User: The target is tRNA 2-thiouridine synthesizing protein B from Paraglaciecola.

Target sequence: MTLHIMSTSPFVSNVVENVLSRCVKDDGIILIQDAVYCLAHLPTLNALFDLHKNKDIACYTLEDDMTARGSFFAHRKIDIAPTDFIKRVSVEKFVTLTLEHHQVISW

Starting binder: SLAANFADASPAEVRRRIRQNTRVFLNLLRAGDPQARKQIRVLARALREIAGDESDREHRRFSREQIRILLGAL

Here is the predicted structure of the unmutated complex.
């Protein structure tokens, strides 16, 4: 089980897309920094949902980074697709997740 | 608790994961992640809890050395 730490925006790079193609069953994905913009990027959000459903990928987003970008999310309502499968996590849970996984890769 | 997170791991595997996590968060700090300092403080606190619960002197010493490395980077 590998935890993939994503930190770049899907609006400005292909890094998230490339990592999603390499995920295997039971891996985890955590969105930090500008990668939290995946919640507002419908193609990437749909790809994450497919991985969640088909490969049991656990999906997380760091609450501190969501809050830091709250003006963006406050002016853009994501009301087209459900995002409940992506769990908002604290810094404490983030650290715990990195210790729970056999491997951790930061992209 | 963190002890439960390692229930099936050997002591050597636990140490490997701690080294890996130290590297990951130090790399985030070097990359300029504004949240990395908070993350490092949380990891150091977690390692203190592991060290306090551990009867193995070498494991406690290992954990304290990792804490020193993490906090020294701040």
């Amino acid at each position: 089980m590998t935890l993939h730490i994503m930190s770049t925006s899907p609006f400005v790079s292909n890094v998230v897309e490339n990592v999603l193609s390499r995920c295997v069953k039971d891996d985890g994905i955590i969105l930090i920094q500008d990668a939290v913009y995946c919640l507002a990027h419908l193609p990437t959000l749909n790809a994450l949902f497919d991985l969640h459903k088909n490969k049991d990928i656990a999906c997380y987003t760091l609450e501190d980074d969501m809050t830091a970008r709250g003006s963006f999310f406050a002016h853009r309502k994501i009301d087209i697709a459900p995002t409940d499968f992506i769990k908002r996590v604290s810094v404490e849970k983030f650290v715990t997740l990195t210790l729970e996984h056999h491997q951790v890769i930061s992209w | 608790s963190l002890a439960a997170n390692f229930a099936d791991a050997s002591p050597a595997e636990v140490r490997r994961r701690i080294r890996q996590n130290t590297r990951v968060f130090l790399n985030l700090l070097r990359a300029g992640d504004p949240q990395a300092r908070k993350q490092i403080r949380v990891l150091a606190r977690a390692l203190r809890e592991i060290a306090g619960d551990e009867s193995d002197r070498e494991h406690r010493r290992f954990s304290r050395e990792q804490i020193r490395i993490l906090l020294g980077a701040l």

Advisor: All structures and binding outcomes here are computational predictions, and none has been measured.

User: Round 1 is Phe25Leu/Gln39Asn. The binder's Phe25 packs against the target's Phe94, Val95 and Thr98, and its Gln39 against Val91 and Phe94. What happens?

Advisor: The pair is predicted to be severely damaging, with no reliable bound arrangement. Both smaller side chains may fall short of the target's hydrophobic patch, but their effects cannot be separated.

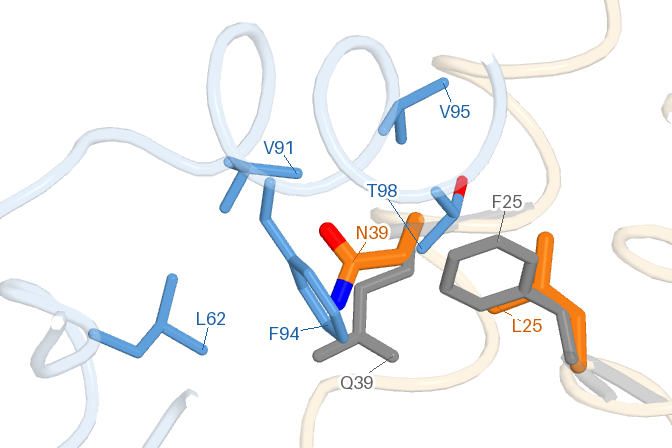
Phe25Leu/Gln39Asn overlaid on the earlier pose near target Val91, Phe94, Val95 and Thr98, with old side chains gray, new ones orange and target residues blue. In every panel, a dashed line is a polar contact in that particular model; the discussion ignores those that don't recur across predictions.

User: What about Phe25Met alone, at that same patch?

Advisor: It is expected to reduce affinity sharply, and the binder again lacks a dependable placement. Methionine is hydrophobic but flexible, so the patch probably prefers a broad, rigid ring.

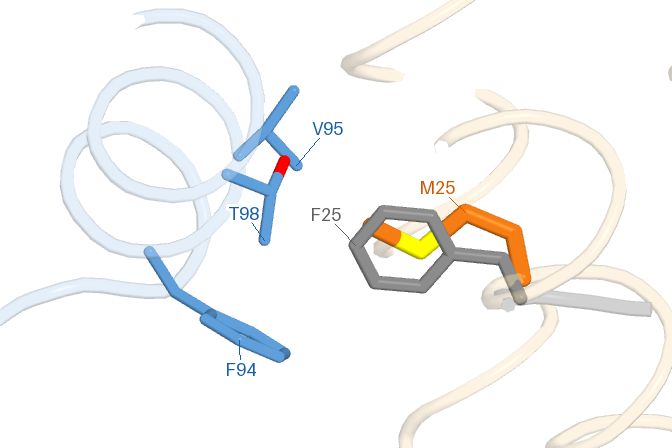
Phe25Met beside target Phe94, Val95 and Thr98.

User: Round 3 is Arg17Tyr. The binder's arginine hydrogen-bonds to the backbone of target Leu99.

Advisor: The calculation strongly disfavors it and finds no convincing complex. A stiff tyrosine may fit poorly where arginine can bend toward the backbone. The starting design remains the current lead.

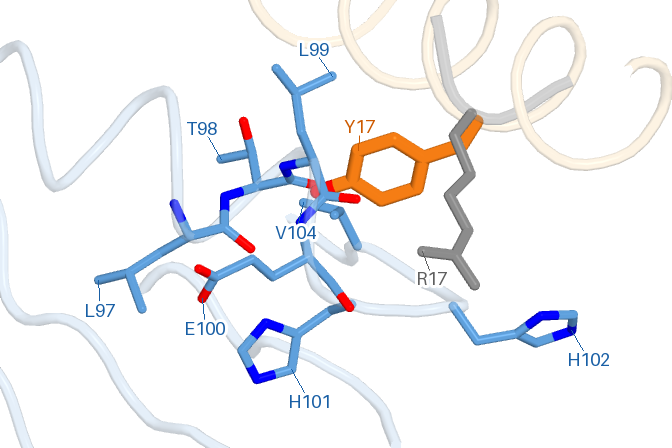
Arg17Tyr overlaid on the earlier pose near target Leu99 and His102.

User: How does Leu43Phe fare? The binder's leucine rests against target Val95.

Advisor: The predicted effect is positive, making this the current lead. Phe43 reaches both Val95 and Leu99 on the target, although binder Phe25 loses contact with Thr98. The larger ring likely covers more hydrophobic surface.

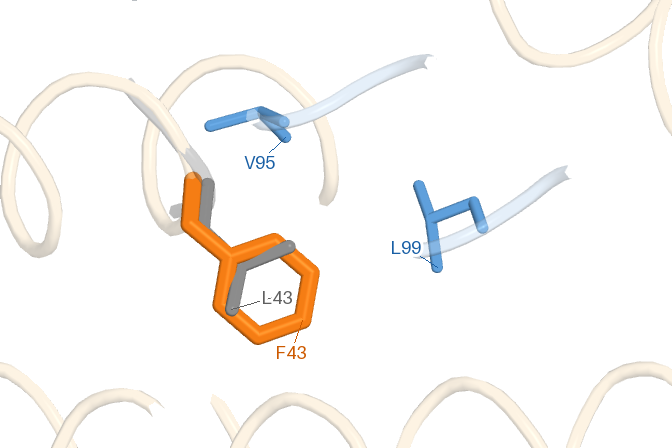
Leu43Phe beside target Val95 and Leu99.

User: Round 5 is Leu28His, replacing a binder leucine that touches target Ile32.

Advisor: This is predicted to be advantageous and joins Phe43 in the current lead. His28 packs against target Phe94 instead, while the binder's Leu2 and Asn21 lose contact with Leu99. Pairing two aromatic rings may outweigh those losses.

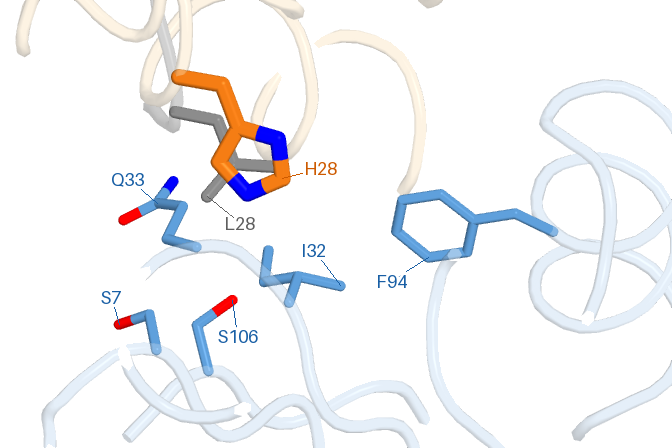
Leu28His among target Ile32, Gln33 and Phe94.

User: And Phe43Asp, where the binder's ring covers target Val95 and Leu99?

Advisor: It is predicted to be highly damaging, leaving no trustworthy binding mode. Aspartate probably removes the hydrophobic cover and puts a charge against side chains that cannot compensate for its lost water.

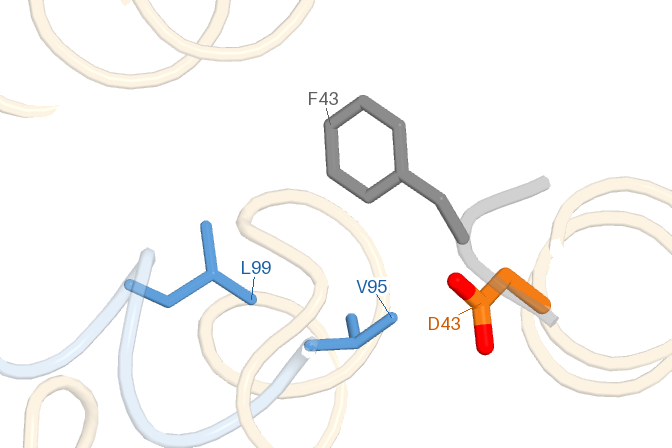
Phe43Asp overlaid on the earlier pose near target Val95 and Leu99.

User: Round 7 is Lys38Leu. The binder's lysine packs against target Asp64 and Val91 and forms a salt bridge with Asp64.

Advisor: The predicted effect is strongly negative. Leucine keeps only the Val91 contact. Binder Gln35 also leaves Asp64, though Leu2 regains target Leu99. Losing the charge pair is the likely cause.

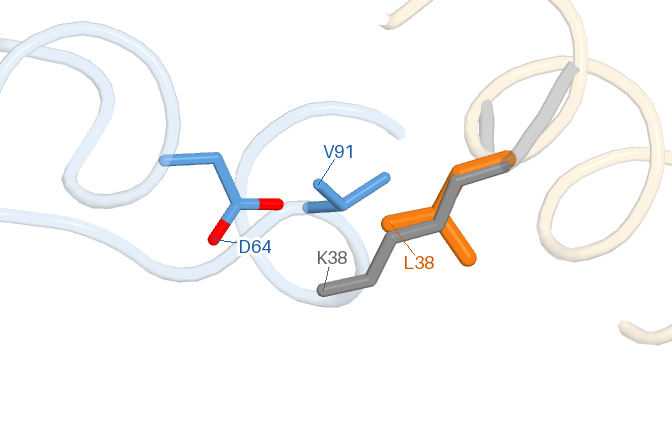
Lys38Leu beside target Asp64 and Val91.

User: What does Val42Ala/Ser63Leu do? Binder Val42 touches target Val91, Glu92 and Val95, while Ser63, in the binder's fourth helix, has no persistent target contact.

Advisor: The pair is expected to enhance affinity, and both mutations enter the current lead. Ala42 touches only Val91, and Leu63 makes no lasting contact either. Binder Phe25 recovers target Thr98, while Gln20 loses Gln103. Alanine might let the helices settle closer, or leucine might stabilize the binder's helix, but neither mutation can be credited alone.

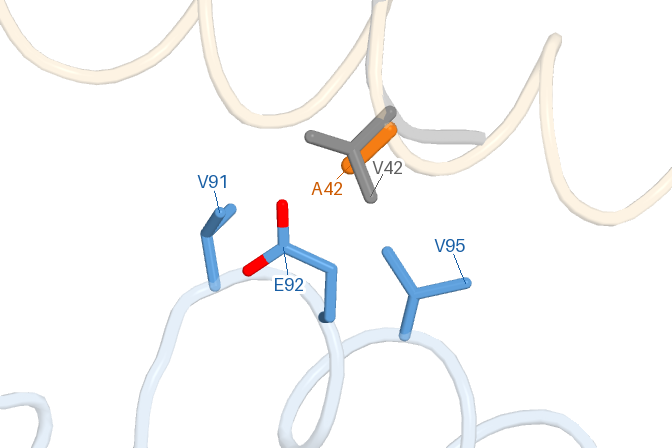
Val42Ala beside target Val91, Glu92 and Val95.

User: Round 9 is Ile18Trp/Ala42Lys. The binder's Ile18 only grazes target Leu99, and its Ala42 sits against Val91.

Advisor: The calculation heavily disfavors this pair, and no credible docking emerges. Both replacements add bulk, so either could crowd the interface, even though target Glu92 offers lysine a nearby opposite charge.

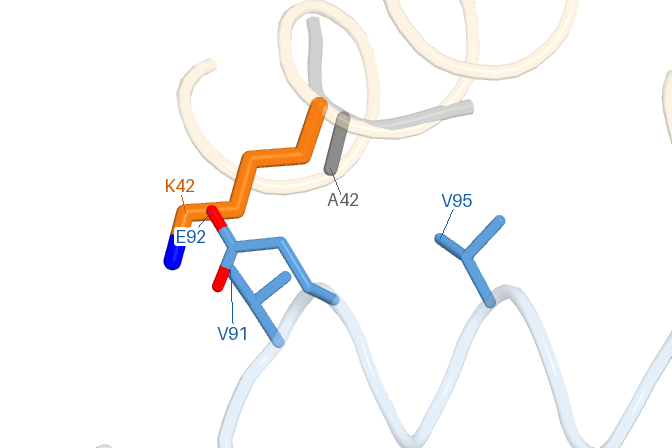
Ala42Lys overlaid on the earlier pose near target Val91, Glu92 and Val95.

User: What about Lys38Asn, at the binder lysine that pairs with target Asp64 and touches Val91?

Advisor: It is expected to reduce affinity. Asparagine scarcely reaches either residue, and binder His28 loses target Phe94. Together with the leucine result, this suggests that the site needs length and positive charge, with polarity alone insufficient.

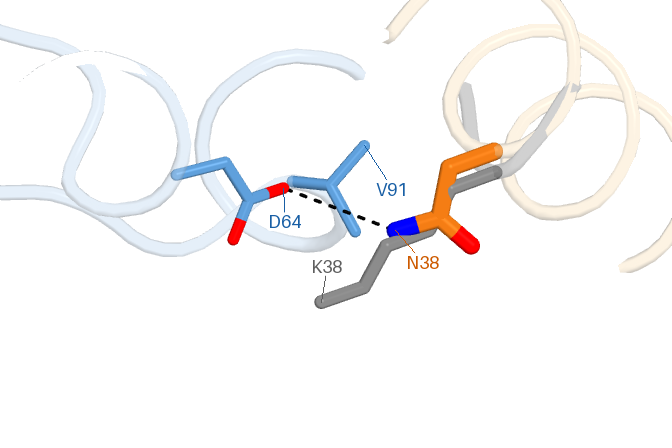
Lys38Asn beside target Asp64 and Val91.

User: Round 11 is Asp33Glu/Ala46Leu. Binder Asp33, in a loop, packs against and hydrogen-bonds to target Gln33, close to the like-charged Asp65. Binder Ala46 just brushes target Val95 and Leu99.

Advisor: The predicted effect is negative. Glu33 still touches Gln33 but loses the hydrogen bond. Leu46 packs against Val95 and Leu99, and binder Ala42 gains Val95. Binder His28 trades target Phe94 for a hydrogen bond to Ser106. The added packing may not repay the lost interactions, though either mutation could be responsible.

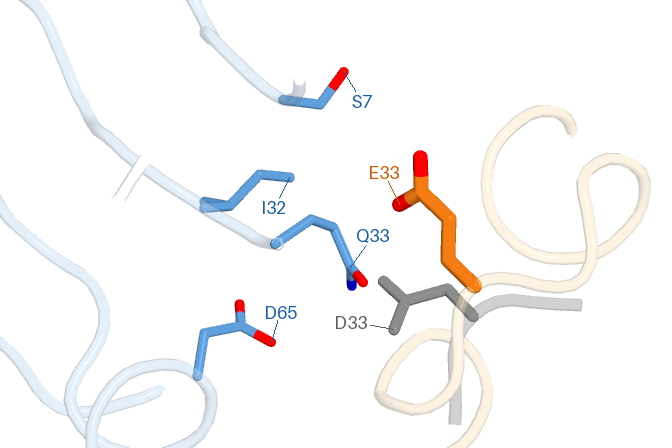
Asp33Glu near target Gln33 and Asp65.

User: How about His28Ile, given that the binder's histidine lies against target Phe94?

Advisor: The calculation disfavors it. Isoleucine contacts target Ile32, as the original leucine did. Binder Asp33 loses its hydrogen bond to target Gln33, and Lys38 packs less against Asp64. A ring facing Phe94 seems to suit this position better than either aliphatic residue.

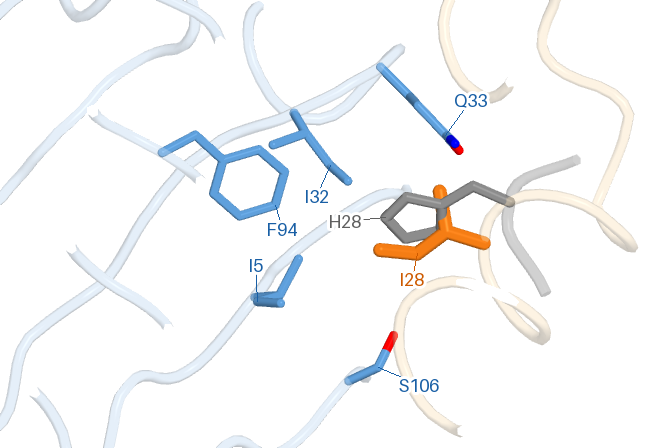
His28Ile among target Ile32, Gln33 and Phe94.

User: Round 13 is Phe25Pro, changing the second-helix binder residue that spans target Phe94, Val95 and Thr98.

Advisor: This is predicted to be damaging. Proline makes no stable target contact. Binder Phe43 picks up Thr98, but Asn21 loses a hydrogen bond to it and His28 leaves Phe94. The missing ring probably matters again, and proline may distort the helix. The contacts do not explain why methionine fares worse still.

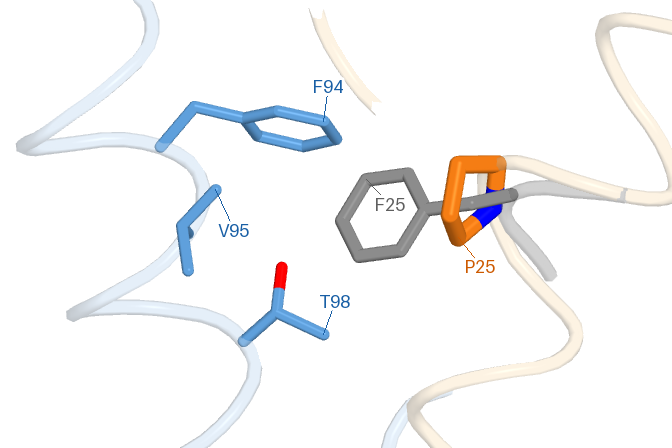
Phe25Pro beside target Phe94, Val95 and Thr98.

User: And Asn21Tyr? The binder's asparagine packs against target Thr98 and hydrogen-bonds to both its backbone and side chain.

Advisor: A large drop in affinity is expected, with no well-defined complex. Tyrosine is probably too big for the site and unable to reproduce the compact amide's two hydrogen bonds.

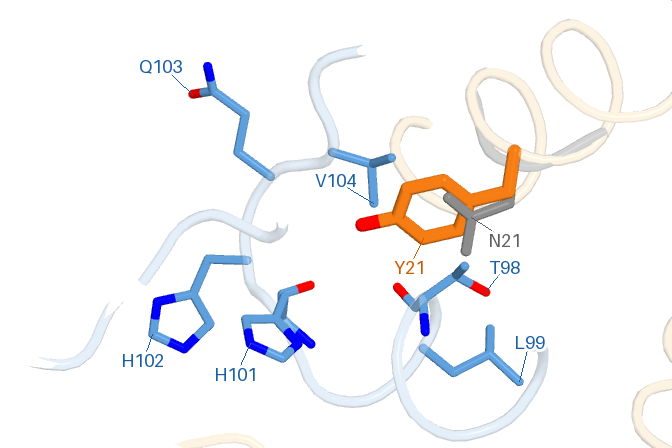
Asn21Tyr overlaid on the earlier pose near target Thr98, Leu99 and Val104.

User: Round 15 is Asp33Ile/Ala46Ser. Binder Asp33 hydrogen-bonds to target Gln33 near Asp65, and Ala46 lightly touches Val95 and Leu99.

Advisor: The pair is disfavored by the calculation. Ile33 touches Gln33 without a hydrogen bond, and Ser46 only skims Val95. Binder His28 shifts from target Phe94 to Ile5, and Arg17 stops packing against His102. Binder Glu13 gains a hydrogen bond to His102, and Gln20 regains Gln103. Removing the repulsion from Asp65 apparently cannot offset the losses, though the two mutations' shares are unknown.

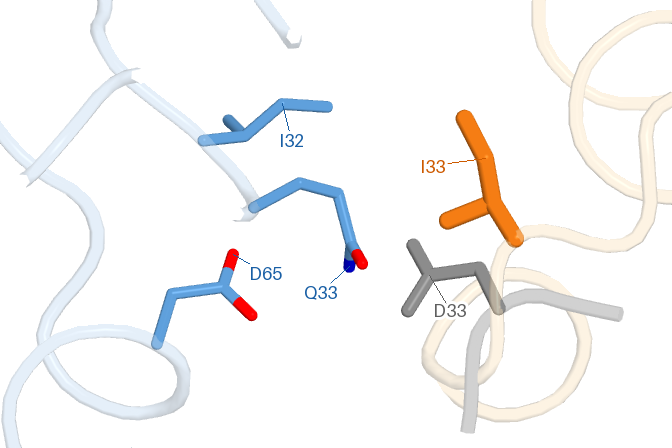
Asp33Ile near target Ile32, Gln33 and Asp65.

User: What happens with Asn5Gln/Ala46Thr? Binder Asn5 packs against target Glu100, and Ala46 sits at the edge of Val95 and Leu99.

Advisor: The predicted effect is negative, so the current lead stays. Gln5 keeps Glu100, Thr46 packs against Val95, and the binder's Glu13 and Arg16 gain hydrogen bonds to target His102. These contacts do not explain the decline.

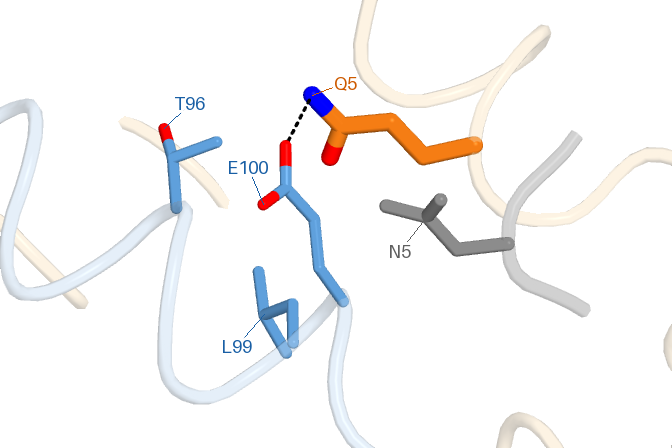
Asn5Gln near target Thr96, Leu99 and Glu100.

User: Which design comes out best overall?

Advisor: The round 8 design, carrying Leu28His/Val42Ala/Leu43Phe/Ser63Leu, is predicted to bind far better than the start, with a confidently modelled interface.

Final binder: SLAANFADASPAEVRRRIRQNTRVFLNHLRAGDPQARKQIRAFARALREIAGDESDREHRRFLREQIRILLGAL

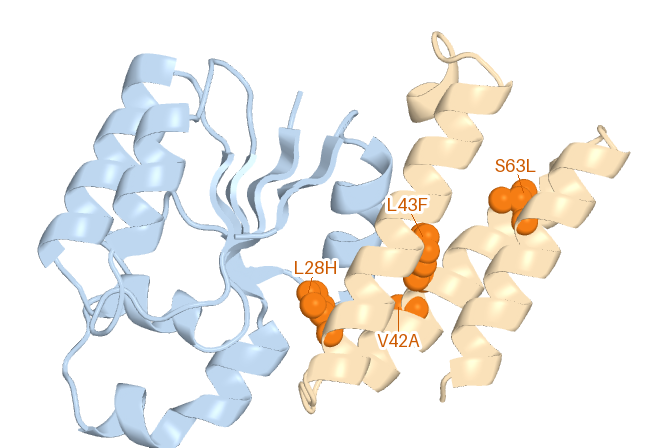
The final complex, with the target pale blue, the binder pale orange and side chains that differ from the start as orange spheres.

User: What does this target want from a binder?

Advisor: The predictions favor rings over the target's hydrophobic helix surface: binder Phe25 on Phe94, Val95 and Thr98, Phe43 on Val95 and Leu99, and His28 on Phe94.

Around them, they favor well-matched polar side chains: a compact amide at binder position 21 for target Thr98, a long positive residue at 38 for Asp64, and arginine over tyrosine at 17, beside His102. The modelled interface also keeps binder Arg45 paired with target Glu92, and Arg16 and Gln20 bonded to the backbone of His102 and Val104, though none of these is varied.

Evidence from paired mutations is less certain, but it leans toward alanine at binder positions 42 and 46 and an aspartate at 33 that hydrogen-bonds to target Gln33. The calculations argue against losing the rings at 25, 28 or 43, placing a negative charge at 43, adding bulk at 21, or removing the positive charge at 38.